The starting design is a nanobody against a DUF6711 family protein from Enterocloster.

Target sequence: MQKDYRGYLVMFGSHQLPNSFLTRYASIPDQRIEKKAWRDNTEALQRVTSPNYKTTLNLEIRPLTQREKDLWNSIKADGILDETQRKYSVTYWNLDTCVYGTGEFYVPDTEYAVSHIYDNETGDMQYEAFTLEMIQY

Starting nanobody: QVQLQESGGGLVQAGGSLRLSCAASGSVFSDDIMGWYRQAPGKQREFVAISYLTHPLYAGSVKGRFTISRDNAKNTVYLQMNSLEPEDTAVYYCNVHRDLRDYWGQGTQVTVSA

A model of the two together, with the target as the first chain:
């Protein structure tokens, strides 16, 4: 398998997420979704799985400065496909196949927290680290 | 260290245009977070536009009217402001963010009269 890495792990819409924001990038790519499973009369495992493989992405984002938070908000907004469903267009580096995948992902509501206020007049803040579990539709 | 100098501000009537320039002392890189922010009297400083890896990103209130561009060979970032409204009146600041540090210019006043 030939590597095709282009210098980013995640892209929302057409904008790359800076790798320097990530303290962790993890995935369960191309999951074989089990519809049902049981043990038959001989104790053998039987499974029915979906032919439609789905990916989960787990991102840990380090603390961000105000400029970095502005960039994050803007990159994420560029990927939006459906605001009500929190559906985003995401391109990601598949850690199993070593090629890029693209899909529509549920990006859950994120809790943001402020660790520090640099300047009350400007409103500049430092944001605490946060995580995202993004689930392919 | 990066020193930034803005220019191009001034007084313009509503519907008019201005082009702001920001010259950087030294090299700017495509992975610098470069942008424009603005602050009106009595308000917090707000995001206007960012250029990262040559991709432009905009605040919703200026999208379609403002255009950010970079000339890395000249170490300069620009903000073309069209269809200006009185609500765009503010001091506009150039920013370069690199290695967790902010570098700001002194600002240039933009005033849009009705």

Numbering runs sequentially along each chain, not by an antibody scheme. All structures and outcomes here come from computation, not experiment.

The nanobody's CDR3 lies against target T65, R67 and E68, while its framework reaches R67, D70 and T122. CDR1 meets target E68 and L71, and CDR2 spans helical D70, L71 and S74 and a loop bearing H15, Q16 and P18. Each design swaps nanobody residues in the parent sequence, the best one up to that point.

## Design 1

What happens when CDR2 takes Y52V and L57T?

Prediction: The design underperforms badly in silico, and no reliable pose emerges. Y52 rests against target P18 and L71, and L57 against H15 and S74. Shorter side chains may leave gaps, but neither swap can be blamed alone.

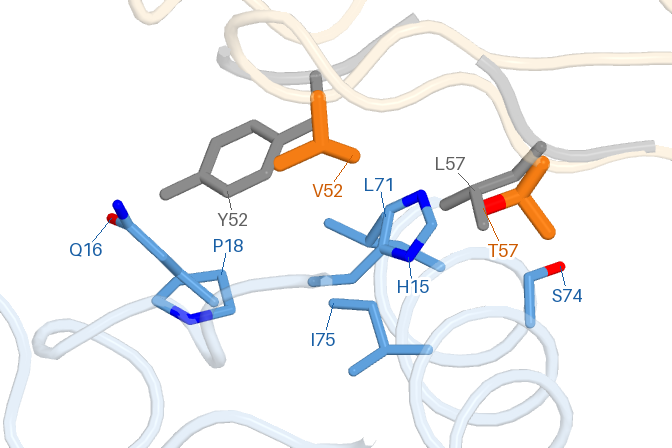
Y52V and L57T, overlaid on the parent's pose near target H15, P18, L71 and S74, with old side chains gray, new ones orange and target residues blue. Throughout, dashed lines are the polar contacts of just the one model drawn; the discussion ignores those that don't recur across predictions.

## Design 2

How does I33F in CDR1 fare alongside L57M?

Prediction: The pair is expected to hurt greatly, again leaving the pose uncertain. I33 fits against target E68 and L71, where a ring might be too bulky, though methionine near H15 and S74 could also be responsible.

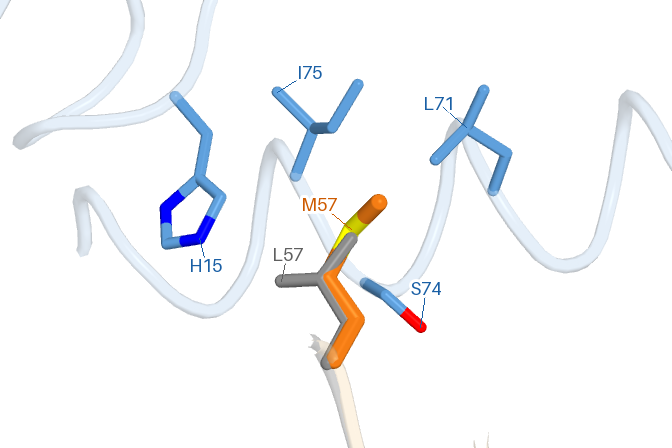
L57M, overlaid on the parent's pose near target H15 and S74.

## Design 3

What about H55F in CDR2 with L100R in CDR3?

Prediction: This design comes out ahead and becomes the parent sequence. F55 keeps histidine's contact with target H15. R100 keeps leucine's contact with T65, adding a salt bridge to E68 and a hydrogen bond to the P63 backbone. These may outweigh the nearby positive charge of target R62 and the lost contact between nanobody L53 and target Q16, but the swaps' contributions cannot be separated.

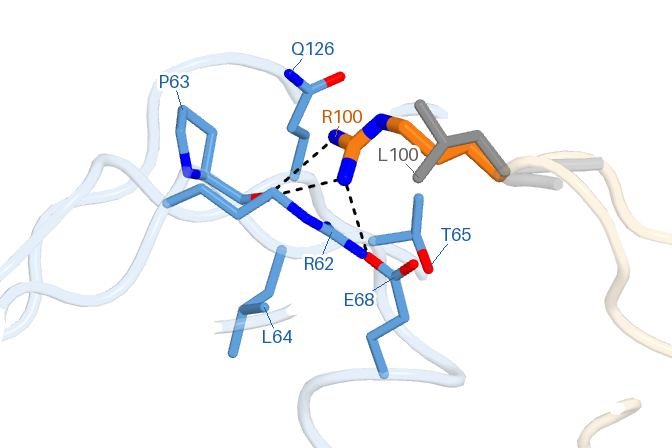
L100R near target R62, P63, T65 and E68.

## Design 4

What does I50N do in CDR2?

Prediction: It is expected to give a weaker binder. Isoleucine sits against target D70 and L71, whereas asparagine only grazes them and S74, apparently giving up packing without gaining a hydrogen bond.

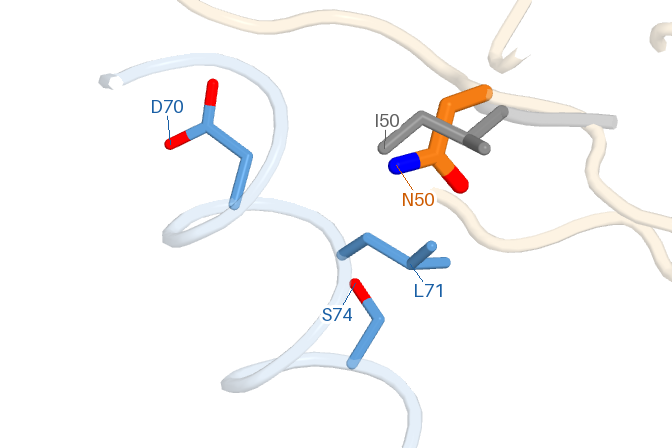
I50N near target D70, L71 and S74.

## Design 5

How does trimming a side chain with L57A play out?

Prediction: The swap is predicted to be beneficial and is carried forward. Alanine lets go of target H15 but still touches S74. Elsewhere, nanobody L53 regains target Q16, F47 meets D70, and Q44 hydrogen-bonds to the N120 backbone. The smaller residue may let the whole nanobody settle better.

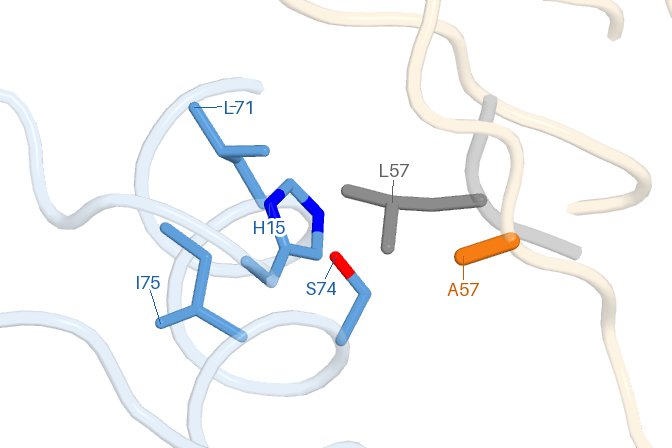
L57A near target H15 and S74.

## Design 6

What follows from two asparagines in CDR2, L53N and F55N?

Prediction: The design falls behind its parent. N53 hydrogen-bonds to target Q16, which leucine simply touched, and N55 keeps the H15 contact while bonding to the S14 backbone. Nanobody P56 gains a backbone bond to target H15, but F47 loses D70. The new bonds may not repay the cost of shielding polar groups from water.

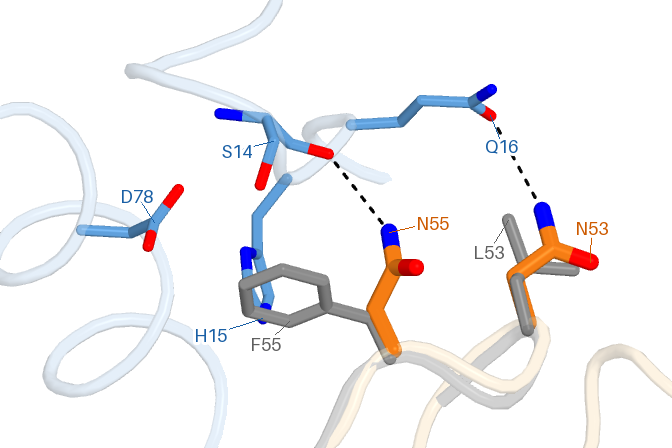
L53N and F55N near target S14, H15 and Q16.

## Design 7

What is the effect of F55P?

Prediction: It is predicted to be strongly deleterious. Proline retains the contact with target H15, adds a backbone hydrogen bond there and touches S14. However, nanobody I33, L53 and R100 lose contact with target E68, Q16 and R62, respectively. A rigid proline beside P56 may reshape CDR2 and shift the interface.

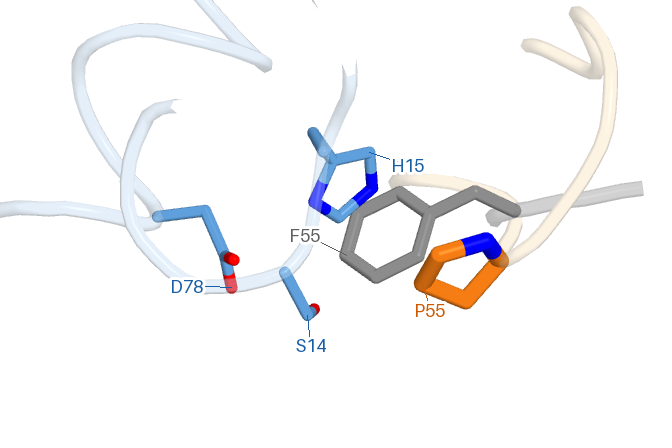
F55P near target S14 and H15.

## Design 8

How does I50N behave with A57 in place?

Prediction: It outperforms the parent sequence in silico and is kept. Isoleucine's contact with target L71 gives way to a hydrogen bond with S74. Nanobody F55 also reaches target Q16, and P56 forms a backbone bond to H15. Only L57A distinguishes this from design 4, so alanine probably allows asparagine to reach its partner.

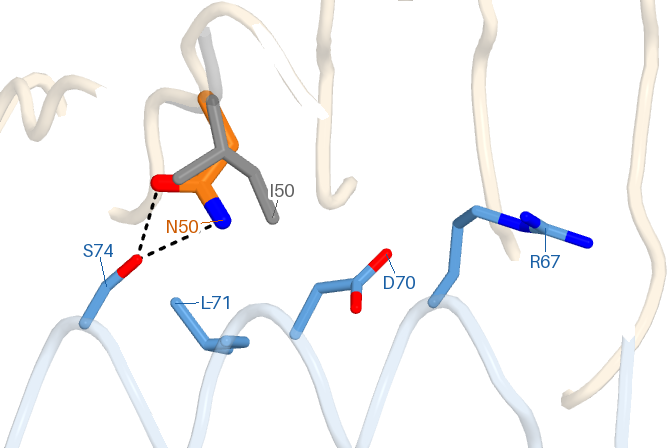
I50N near target L71 and S74.

## Design 9

What changes with F55Q plus R101K in CDR3?

Prediction: The pair is predicted to be neutral, so the parent sequence stays. Glutamine preserves phenylalanine's contacts with target H15 and Q16 and adds a hydrogen bond to the Q16 backbone. Neither arginine nor lysine at 101 engages the target consistently.

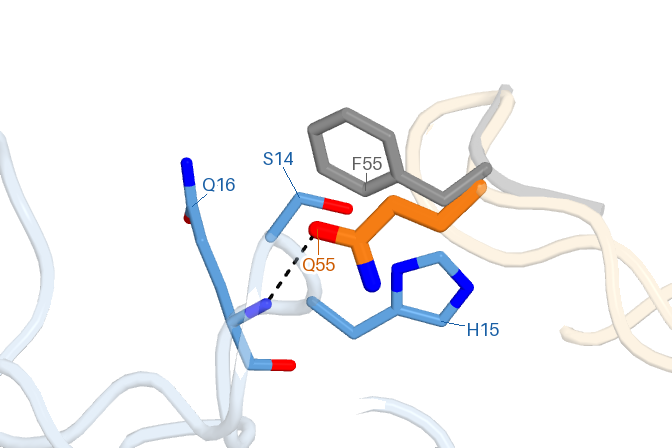
F55Q near target H15 and Q16.

## Design 10

Where do N50I and the CDR3 swap H97D lead?

Prediction: A much weaker binder is expected. I50 trades the bond to target S74 for contacts with D70 and L71, undoing design 8. D97 keeps histidine's hydrogen bond to T65 and contact with R67, but puts a negative charge beside E68, which histidine rested against. Repulsion probably compounds the reversal, despite new contacts from nanobody F55 to target I75 and R100 to E68.

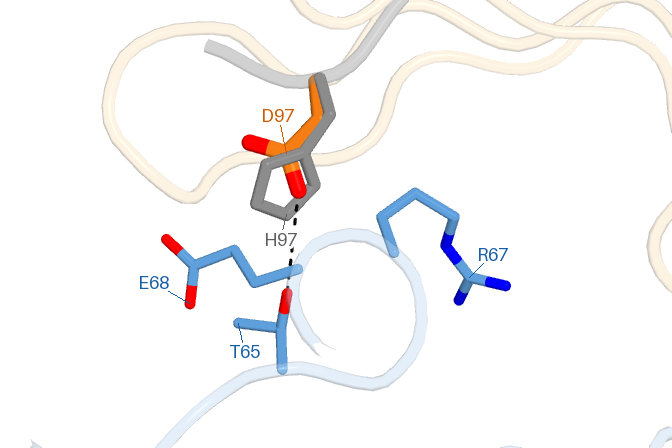
H97D near target T65, R67 and E68.

## Design 11

What does F55Q do alone?

Prediction: It finishes level with the parent and is not adopted. Glutamine again covers target H15 and Q16 and bonds to the Q16 backbone, so an aromatic ring seems optional. The similar result in design 9 suggests that R101K matters little.

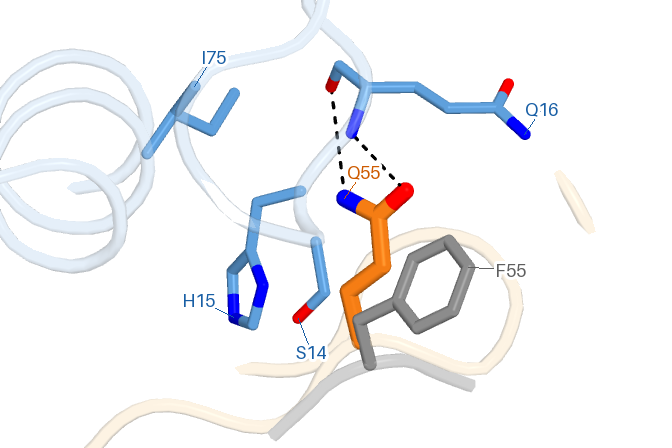
F55Q near target S14, H15 and Q16.

## Design 12

How does L53M compare?

Prediction: It is expected neither to help nor to hurt, and leucine stays. Methionine only brushes target Q16, leucine's partner. Nanobody F55 shifts from target Q16 to S14, and P56 loses its bond to H15. The contacts do not explain why these losses are tolerated.

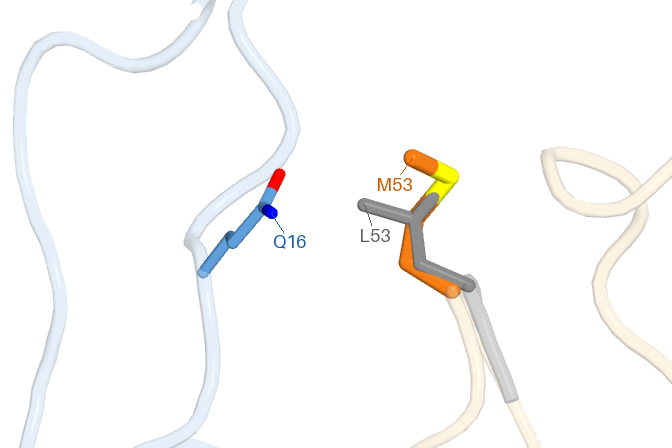
L53M beside target Q16.

## Design 13

And L53T at the same position?

Prediction: This design underperforms in silico. Threonine, shorter and more polar than leucine, makes no lasting contact with target Q16 or any other target residue.

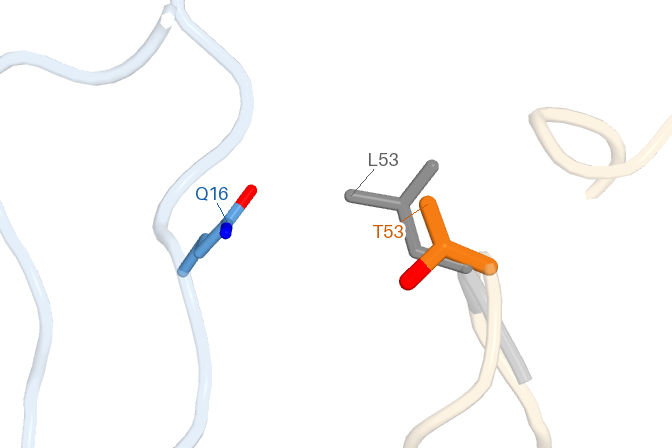
L53T beside target Q16.

## Design 14

What comes of Y52N?

Prediction: The design comes out far behind, with no dependable pose. Tyrosine's ring spans target P18 and L71, linking loop and helix, and a small amide probably cannot cover that nonpolar patch. This single swap suggests that losing Y52 also contributed in design 1.

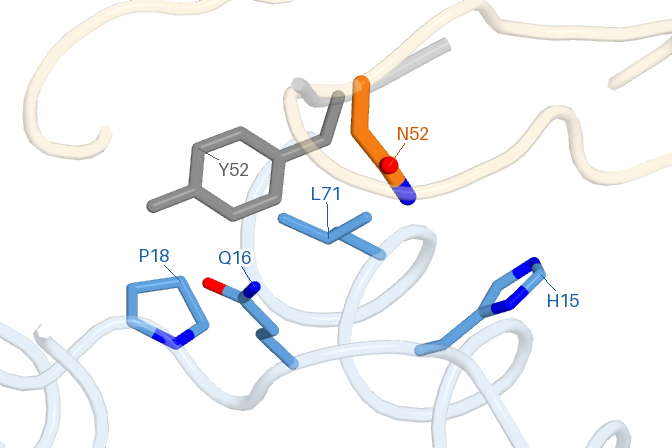
Y52N, overlaid on the parent's pose near target P18 and L71.

## Design 15

How do I33Q and N50A fare together?

Prediction: They are expected to hurt severely, and the nanobody cannot be placed with confidence. Glutamine replaces a hydrophobic side chain against target E68 and L71, while alanine cannot make asparagine's bond to S74. Either or both could matter.

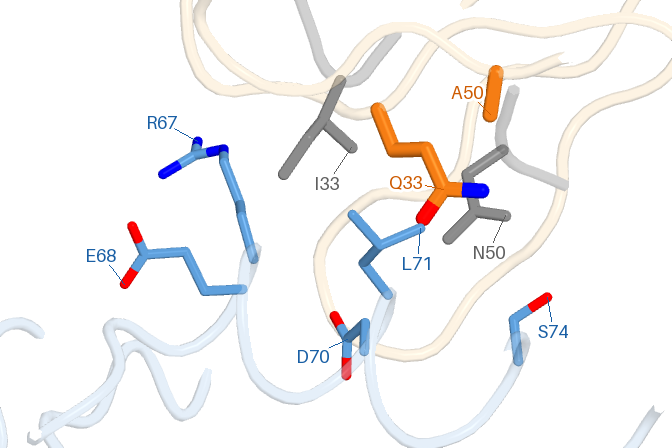
I33Q and N50A near target E68, L71 and S74.

## Design 16

What difference does R100K make?

Prediction: The swap is neutral in silico, and arginine is retained. Lysine still touches target T65 and lies near the positive R62, but loses the E68 salt bridge, the P63 backbone bond and the packing against R62. Those interactions therefore seem dispensable.

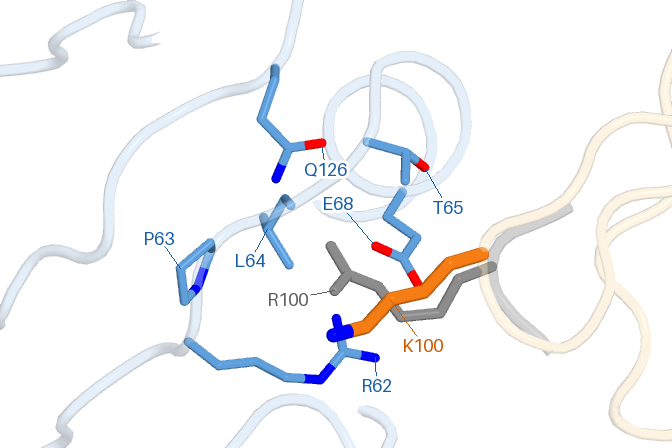
R100K near target R62, P63, T65 and E68.

## Design 17

What happens when L53D introduces a charge?

Prediction: The swap is predicted to be deleterious. Aspartate scarcely reaches target Q16. Nanobody F55 gains target S14, but Q44 and P56 lose their bonds to N120 and H15. Since methionine is tolerated with similarly faint contact, length or hydrophobicity may matter more than touching Q16.

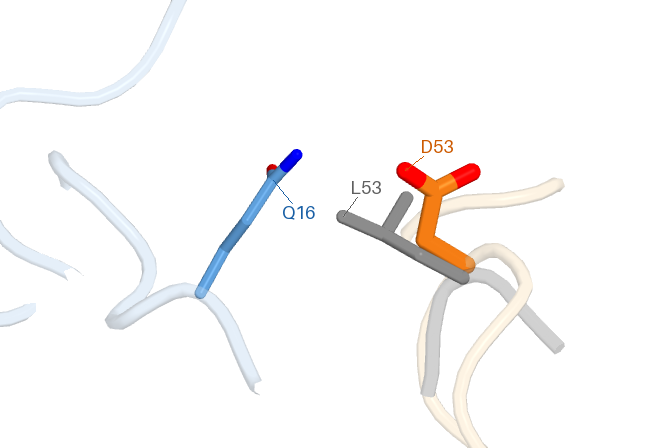
L53D beside target Q16.

## What this target wants

The best overall is design 8, carrying I50N, H55F, L57A and L100R. It far outperforms the starting design in silico and has a confidently modelled interface.

Final nanobody: QVQLQESGGGLVQAGGSLRLSCAASGSVFSDDIMGWYRQAPGKQREFVANSYLTFPAYAGSVKGRFTISRDNAKNTVYLQMNSLEPEDTAVYYCNVHRDRRDYWGQGTQVTVSA

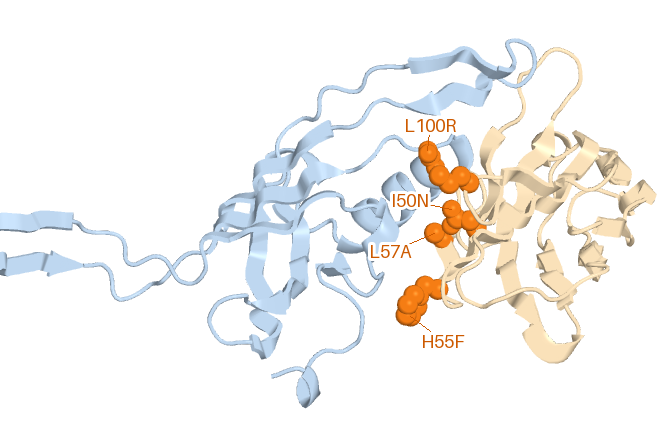
The final complex, with the target pale blue, the nanobody pale orange and the swapped side chains as orange spheres.

The predictions favor tyrosine at nanobody position 52 over target P18 and L71, and a small alanine at 57 paired with an asparagine at 50 that bonds to target S74. Along the target's H15–Q16 loop, they favor leucine or methionine at 53 and phenylalanine or glutamine at 55. Arginine and lysine serve about equally at 100, near target T65.

I33 and H97, both beside target E68, look worth keeping, though they are changed only in double swaps. Nanobody Y37 bonds to target D70, and N95, D102 and W104 surround target R67, but their importance is untested.

The predictions argue against short polar residues at 52 and 53, proline at 55, asparagine at 50 while leucine occupies 57, and probably a negative charge at 97. Extra hydrogen bonds do not guarantee a predicted gain, and a swap's value can depend on its neighbors.